# Reading the interface between a minibinder and a methyltransferase

The surface our binder covers is a stretch of beta strand flanked by helices and loops, offering hydrophobic side chains, charged groups and exposed backbone. It belongs to the fibrillarin-like rRNA/tRNA 2'-O-methyltransferase of a Candidatus Bathyarchaeota archaeon.

Target sequence: MKLREVFQGVYEVEDEEGNHIATLSIAPGTLVYGEKVIKVGGNEYRVWNPYRSKIAAAIIKGLKNFFIKPGWRILYLGAASGTTVSHVSDIVGPSGIVYAVEVAHRPFRDFIEKVSGKRRNVVPILADARNVFEYSWLLQEVETVYCDVAQPDEVDIAVMNADAFLRKNGFLVIALKASSVDSTRKASEIFEKEEAKIEETGRYKIEETVDIEPYAMMHELIVSRKL

Starting binder, 84 residues: MLKKAKDKIWEILDDFLKKATKDDDDETSLYKQLQKALKELFKELEKENKDNDKLKKEFQKELVKAEQEFVSLLLIIKKKKKKK

Modelled complex:
């Protein structure tokens, strides 16, 4: 069994089933979404499923500009039931924090039970990410804003939150589903249009885009920096 | 001043934990009510301490601690109700 750190807090683990991306659990003995756990030297490495997490998909697809580090503060928009947030929580560790925003009551209930109730570095926020001032009272400035809200105005939502909370030179990262913006046009046209919206702000510069097919169809991950 | 703010924050937490024990409200609804109460307290503390960024950050840290403790205790309360 081989174990290699590919980014701070992100590991490549090889076993009989092949190569896996994994994070080191800060809540050992617990599961979030039935993930595979590989035990090495008294540590629990939670396999990060790229079919369940767009960040894992992006890493496997060659992401260069990783946007999560130990000790960082992360604003996560669209937490859902918390699959990806739980891995982000592992990476930022006990010195970091994840502010996780979700508007839907049922996923939020699951998120509390499986993620934030068991992880002291996760702050659950029940809110619409469009209403930034509903949760600004909880937040300090963050190193990364990550947005995965499948809405037509996702880029606007992401920029609004980054304007409010993201530090200079911080990462603005968007998981963009083309069909959520416009289901009647080619994905490539939608990606170009939405990327242009980011650049046209004059406040963010796109550093990298990663096509995350086949893990998420008609999706890309856009990594930007706040100027 | 920070001690009094902490006492108020944790008093609100206590009130909502008592409510969680007695009421049939779902966990999400109770959490939303707690969020609103803590937000309103933060607004009062911010108004009373204008232009004190250090104190504002200390309030935010304590509010986060209270919210996280509520989530943890809510899971315990939920398990007890489910077994009954």
């Amino acid at each position: 069994m081989k174990l290699r750190e590919v980014f701070q807090g992100v590991y490549e683990v090889e076993d009989e089933e092949g190569n896996h991306i994994a994070t080191l659990s800060i809540a050992p003995g617990t599961l979030v979404y039935g993930e595979k756990v590989i035990k090495v030297g008294g540590n629990e490495y939670r396999v990060w499923n790229p079919y369940r997490s767009k960040i894992a998909a992006a890493i496997i697809k060659g992401l260069k500009n990783f946007f999560i580090k130990p000790g960082w503060r992360i604003l996560y928009l669209g937490a859902a039931s918390g699959t990806t947030v739980s891995h982000v929580s592992d990476i930022v560790g006990p010195s970091g924090i994840v502010y996780a925003v979700e508007v839907a009551h049922r996923p939020f209930r699951d998120f509390i039970e499986k993620v934030s109730g068991k992880r002291r570095n996760v702050v659950p926020i029940l809110a619409d990410a469009r209403n930034v001032f509903e949760y600004s009272w909880l937040l300090q400035e963050v190193e990364t804003v990550y947005c995965d809200v499948a809405q037509p105005d996702e880029v606007d939502i992401a920029v609004m939150n980054a304007d409010a909370f993201l530090r200079k030179n911080g990462f603005l990262v968007i998981a963009l589903k083309a069909s959520s913006v416009d289901s009647t046009r080619k994905a490539s046209e939608i990606f170009e249009k939405e990327e242009a919206k980011i650049e046209e702000t004059g406040r963010y510069k796109i550093e990298e885009t990663v096509d995350i097919e086949p893990y998420a169809m008609m999706h890309e991950l856009i990594v930007s920096r706040k100027l | 001043m920070l001690k009094k703010a902490k006492d108020k924050i944790w008093e609100i937490l206590d009130d909502f934990l008592k409510k969680a024990t007695k009421d049939d409200d779902d966990e999400t609804s109770l959490y939303k009510q707690l969020q609103k109460a803590l937000k309103e307290l933060f607004k009062e503390l911010e108004k009373e301490n204008k232009d004190n960024d250090k104190l504002k950050k200390e309030f935010q840290k304590e509010l986060v601690k209270a919210e996280q403790e509520f989530v943890s205790l809510l899971l315990i309360i939920k398990k007890k109700k489910k077994k009954k």

All structures and binding effects here are computed, and none is measured. Each mutant is compared with its parent, the best design so far, and every changed residue is the binder's.

## Mutant 1

Q: Gln35 hydrogen-bonds to the backbone of target Leu126 and, like Leu63, rests on target Trp137. Lys78 has no lasting contact. What follows from changing glutamine 35 to arginine, leucine 63 to asparagine and lysine 78 to arginine?

A: Predicted binding is about unchanged, so the parent stays. Arg35 bonds to the target backbone at Pro124 and touches Trp137 and Leu138, Asn63 only grazes the surface, and Arg78 remains free. Gains and losses may cancel.

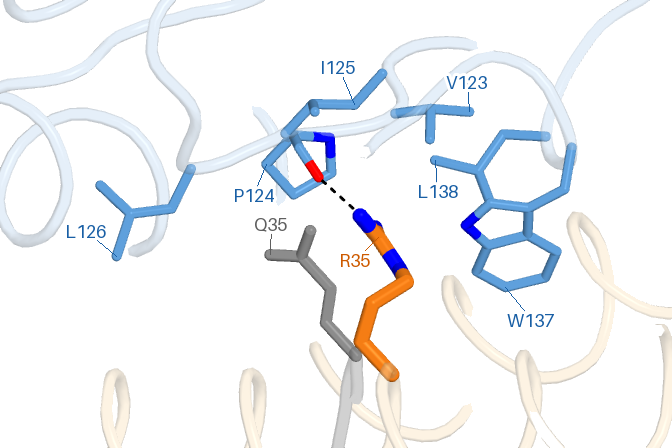
Glutamine 35 (gray) to arginine (orange), with target residues in blue, including Pro124, Leu126 and Trp137. Throughout, dashed lines are the polar contacts of just the one model drawn; the description keeps to bonds found in a majority of the models.

## Mutant 2

Q: Lys39, in binder helix 2, lies against target Trp137. Does changing lysine 39 to glutamine matter?

A: The modelled interaction holds level, and lysine stays. Gln39 still touches Trp137 and adds a hydrogen bond to the backbone of target Phe133, which perhaps only replaces a bond to water.

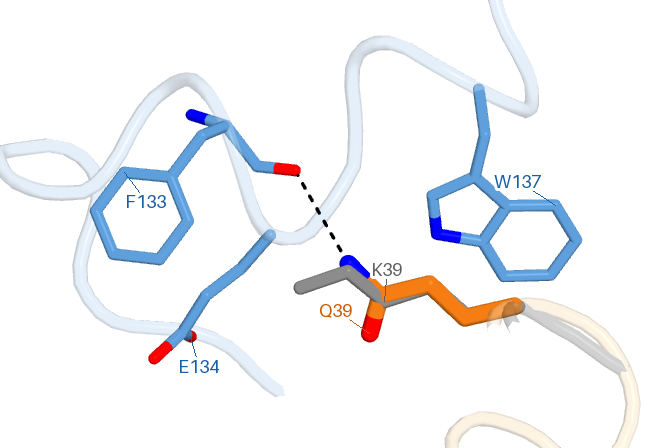
Lysine 39 to glutamine, beside target Phe133 and Trp137.

## Mutant 3

Q: Glu67, in helix 3, contacts target Leu138. What if we shorten it, changing glutamate 67 to aspartate?

A: Binding is expected to be similar, and the parent stands. Asp67 merely brushes target Val123 and Pro124, suggesting that glutamate's contact contributes little.

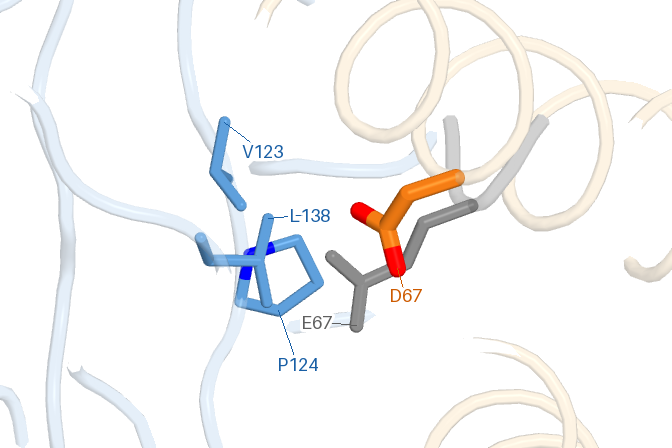
Glutamate 67 to aspartate, near target Val123, Pro124 and Leu138.

## Mutant 4

Q: Glu27, in helix 2, forms a salt bridge with target Arg109. How does glutamate 27 to leucine fare?

A: Predicted binding hardly moves, so glutamate remains. Leu27 meets target Ile112 and Glu113, and this packing may offset the lost bridge.

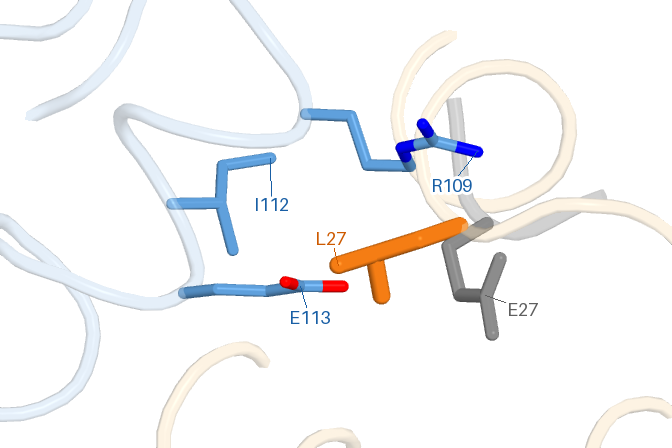
Glutamate 27 to leucine, with target Arg109, Ile112 and Glu113.

## Mutant 5

Q: Gln60, in helix 3, touches target Trp137 and hydrogen-bonds to the target backbone there and at Leu139. What about glutamine 60 to tryptophan?

A: By the model, this mutant is far less likely to bind, and it is dropped. No reliable bound structure emerges to inspect. Plausibly, the bulky ring neither fits nor reproduces the amide's hydrogen bonds.

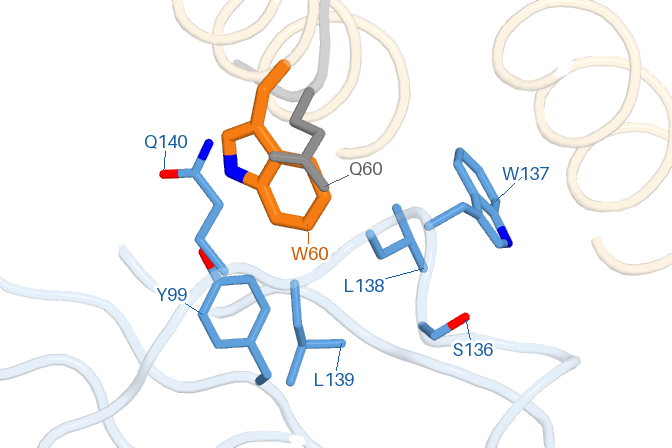
Glutamine 60 to tryptophan, with target Trp137, Leu139 and Gln140.

## Mutant 6

Q: Thr28, in helix 2, sits against target His105 and Leu126. What does threonine 28 to valine do?

A: Predicted binding is improved, and this mutant becomes the parent. Val28 contacts target His105, Phe108 and Arg109, while binder Asp26 gains a salt bridge to that arginine. A methyl replacing a hydroxyl probably suits these aromatic neighbors while adding little bulk.

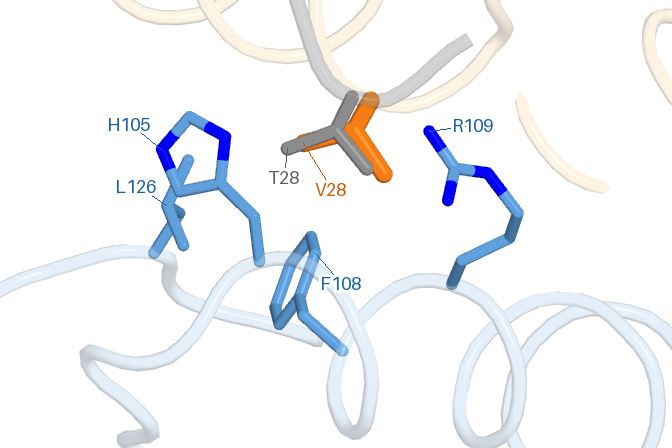
Threonine 28 to valine, among target His105, Phe108, Arg109 and Leu126.

## Mutant 7

Q: Tyr31 touches target Phe108, Ile112 and Pro124, hydrogen-bonding to the proline's backbone. Lys39 lies on target Trp137, and Ser72 bonds to the backbone of target Gly117. Suppose we change tyrosine 31 to phenylalanine, lysine 39 to histidine and serine 72 to proline?

A: The modelled interaction gets much stronger, and all three changes carry forward. Phe31 nestles against target Phe108, Pro124 and Leu126, His39 meets target Glu134 and Trp137, and Pro72 scarcely reaches Gly117. Shedding a hydroxyl in hydrophobic surroundings may help, but we cannot credit any single change.

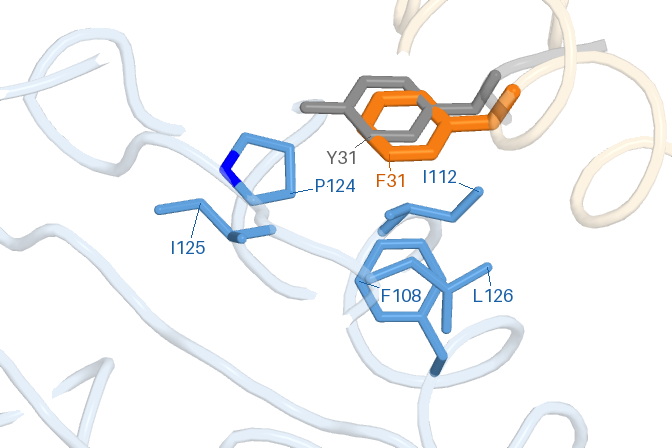
Tyrosine 31 to phenylalanine, among target Phe108, Pro124 and Leu126.

## Mutant 8

Q: Lys43, in helix 2, makes no persistent target contact. What comes of lysine 43 to glutamine?

A: The change is computed to be neutral and is not kept. Gln43 just skims target Phe133, probably too lightly to matter.

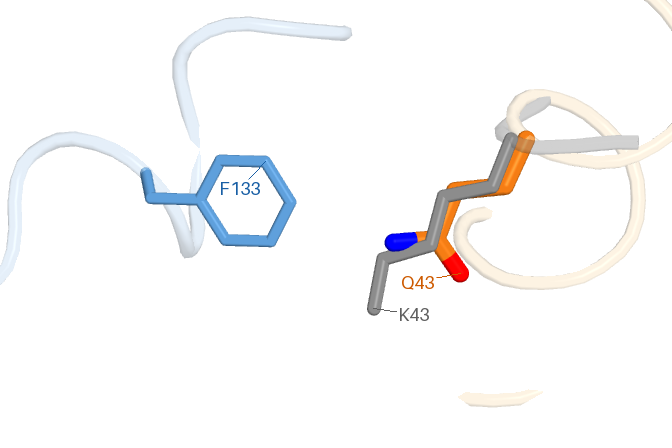
Lysine 43 to glutamine, near target Phe133.

## Mutant 9

Q: Gln35 bonds to the backbone of target Leu126 and touches Trp137. Glu67 now only grazes target Val123, Pro124, Trp137 and Leu138, and Leu75 rests on target Glu113. What happens with glutamine 35 to isoleucine, glutamate 67 to tryptophan and leucine 75 to tyrosine?

A: Predicted binding is sharply reduced, so the parent stays. The binder shifts on the target. Ile35 keeps Trp137 but lacks the hydrogen bond, Trp67 covers Val123 and Pro124 and bonds to the backbone of target Val122, and Tyr75 meets target Lys118. Added bulk or the lost bond could be responsible.

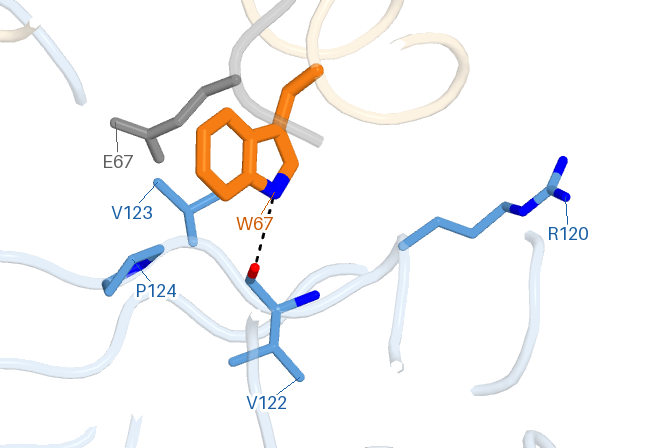
Glutamate 67 to tryptophan near target Val122, Val123 and Pro124, with the old binder laid onto the new pose.

## Mutant 10

Q: His39 lies against target Glu134 and Trp137. How does histidine 39 to methionine compare?

A: It is about as likely to bind, by the model, and histidine stays. Met39 has the same partners, so a ring seems unnecessary here.

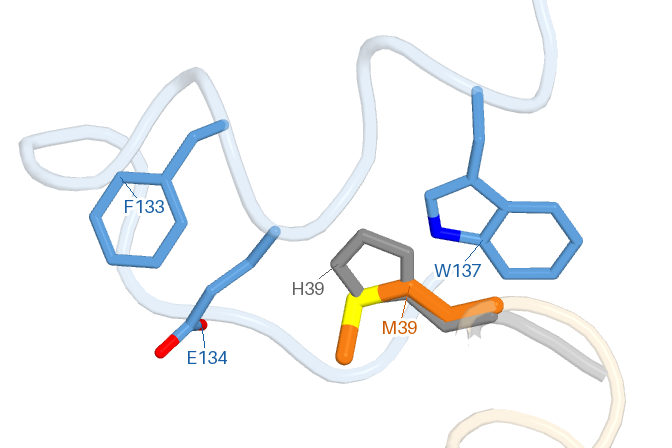
Histidine 39 to methionine, beside target Glu134 and Trp137.

## Mutant 11

Q: Phe42, in helix 2, also contacts target Trp137. What do you expect from phenylalanine 42 to methionine?

A: Predicted binding is essentially unchanged, as is the parent. Met42 preserves the contact, suggesting that a flexible hydrophobic chain serves as well as an aromatic one.

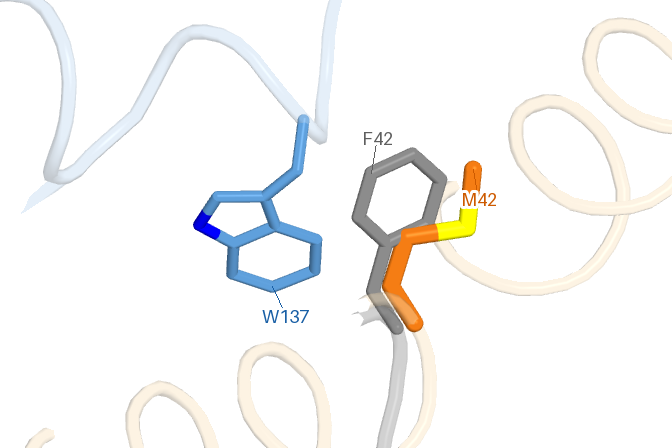
Phenylalanine 42 to methionine, beside target Trp137.

## Mutant 12

Q: Glu27 pairs with the positive charge of target Arg109. Where does glutamate 27 to tryptophan lead?

A: This mutant is expected to be a weaker binder and is set aside. Trp27 spreads over target Arg109, Ile112 and Glu113, but binder Val28 loses target Phe108 and binder Gln35 loses target Trp137. Since leucine is tolerated in an earlier parent, bulk is a likelier cause than lost charge.

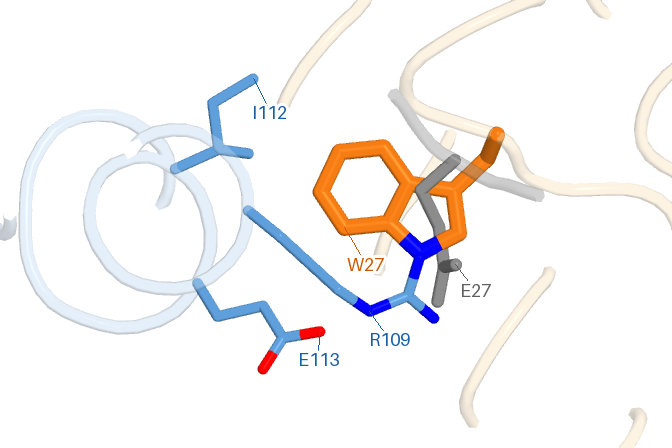
Glutamate 27 to tryptophan, with target Arg109, Ile112 and Glu113.

## Mutant 13

Q: Lys32, in helix 2, leans on target Leu126. What if we trim lysine 32 to alanine?

A: The modelled interaction is about as strong, and lysine remains. Ala32 hardly reaches Leu126, so the long side chain appears dispensable.

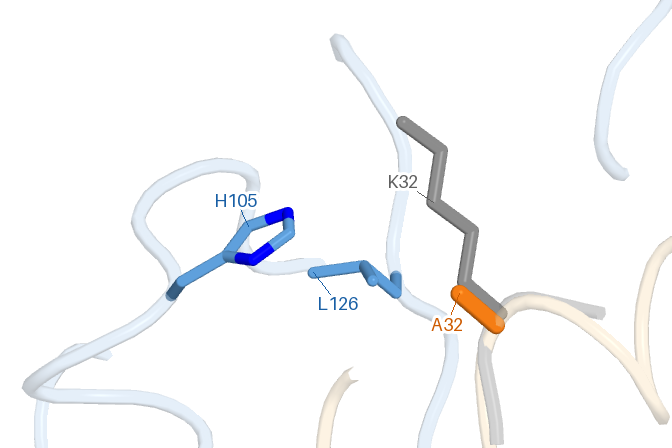
Lysine 32 to alanine, near target His105 and Leu126.

## Mutant 14

Q: Pro72, in helix 3, lightly touches target Gly117. Does proline 72 to alanine make a difference?

A: Predicted binding stays level, and proline is retained. Alanine usually suits helices better, but its contact is equally faint. Proline itself therefore seems unnecessary for the gain in mutant 7.

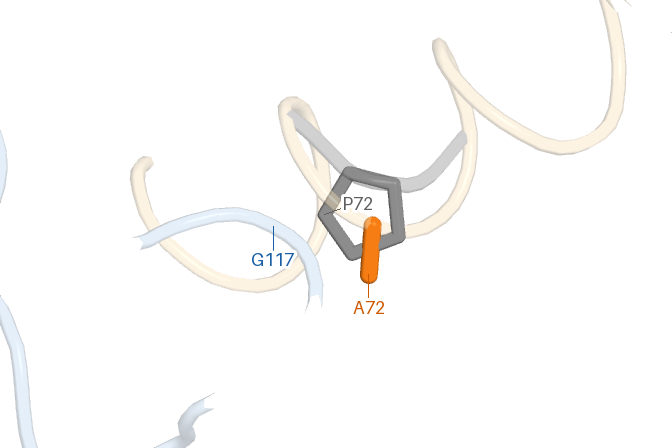
Proline 72 to alanine, near target Gly117.

## Mutant 15

Q: Glu67 brushes target Val123, Pro124, Trp137 and Leu138. How about glutamate 67 to isoleucine?

A: The change is computed to be favorable and enters the parent. Ile67 settles against Pro124 and Leu138. This hydrophobic patch probably prefers a medium-sized nonpolar side chain to a carboxylate, which would also explain why aspartate brings no gain.

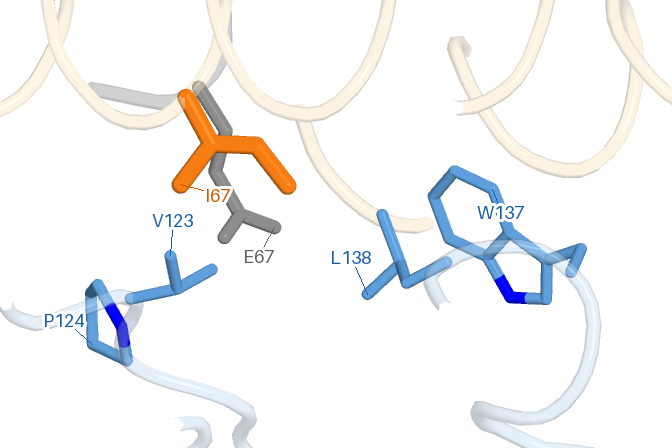
Glutamate 67 to isoleucine, among target Val123, Pro124, Trp137 and Leu138.

## Mutant 16

Q: In this parent, Glu27 touches target Ile112 and sits near the like charge of target Glu113. What does glutamate 27 to valine bring?

A: Predicted binding is much the same, so the parent stands. Val27 only grazes target Arg109, and relief from repulsion may balance the lost packing.

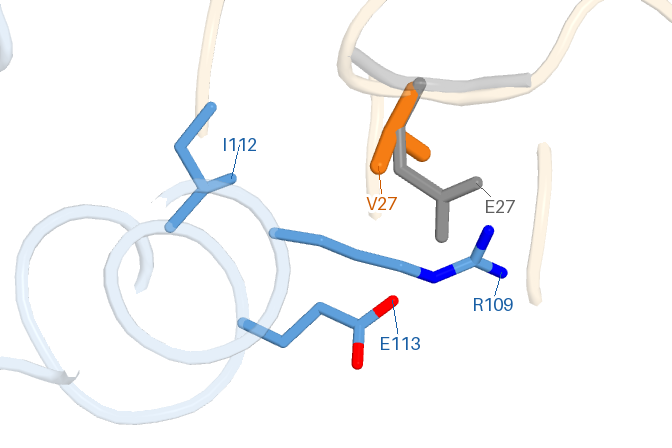
Glutamate 27 to valine, with target Arg109, Ile112 and Glu113.

## What this target wants

The best design is mutant 15, expected to be a much stronger binder than the start. It carries threonine 28 to valine, tyrosine 31 to phenylalanine, lysine 39 to histidine, glutamate 67 to isoleucine and serine 72 to proline.

Final sequence: MLKKAKDKIWEILDDFLKKATKDDDDEVSLFKQLQKALHELFKELEKENKDNDKLKKEFQKELVKAIQEFVPLLLIIKKKKKKK

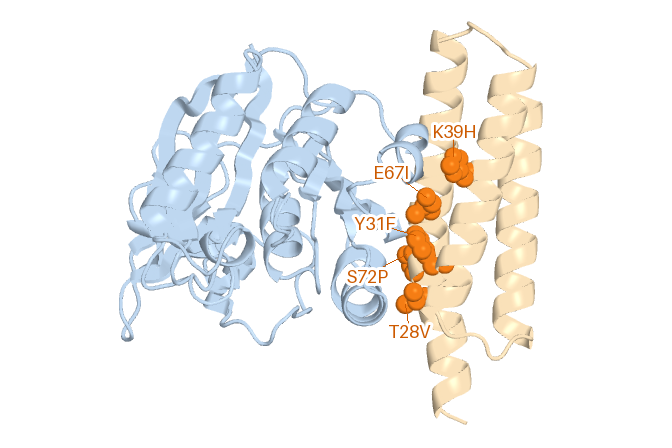
The final complex, with the target pale blue, the binder pale orange and side chains that differ from the start as orange spheres.

The predictions favor compact nonpolar side chains at binder positions 28 and 67: valine by target His105 and Phe108, and isoleucine by target Pro124 and Leu138. Binder Phe31 bridges these patches, though its benefit is never tested alone.

Binder Leu38, His39, Phe42 and Leu63 surround target Trp137, and methionine is an acceptable substitute at 39 or 42. The predictions also favor keeping glutamines that hydrogen-bond to the target backbone, especially at binder position 60. The case at 35 is less certain, since arginine is tolerated alongside other changes.

Binder positions 32, 43 and 72 appear permissive for the single changes tried. What the predictions disfavor is excess bulk: tryptophan at 27 or 60, and possibly at 67, even where the larger ring makes new contacts.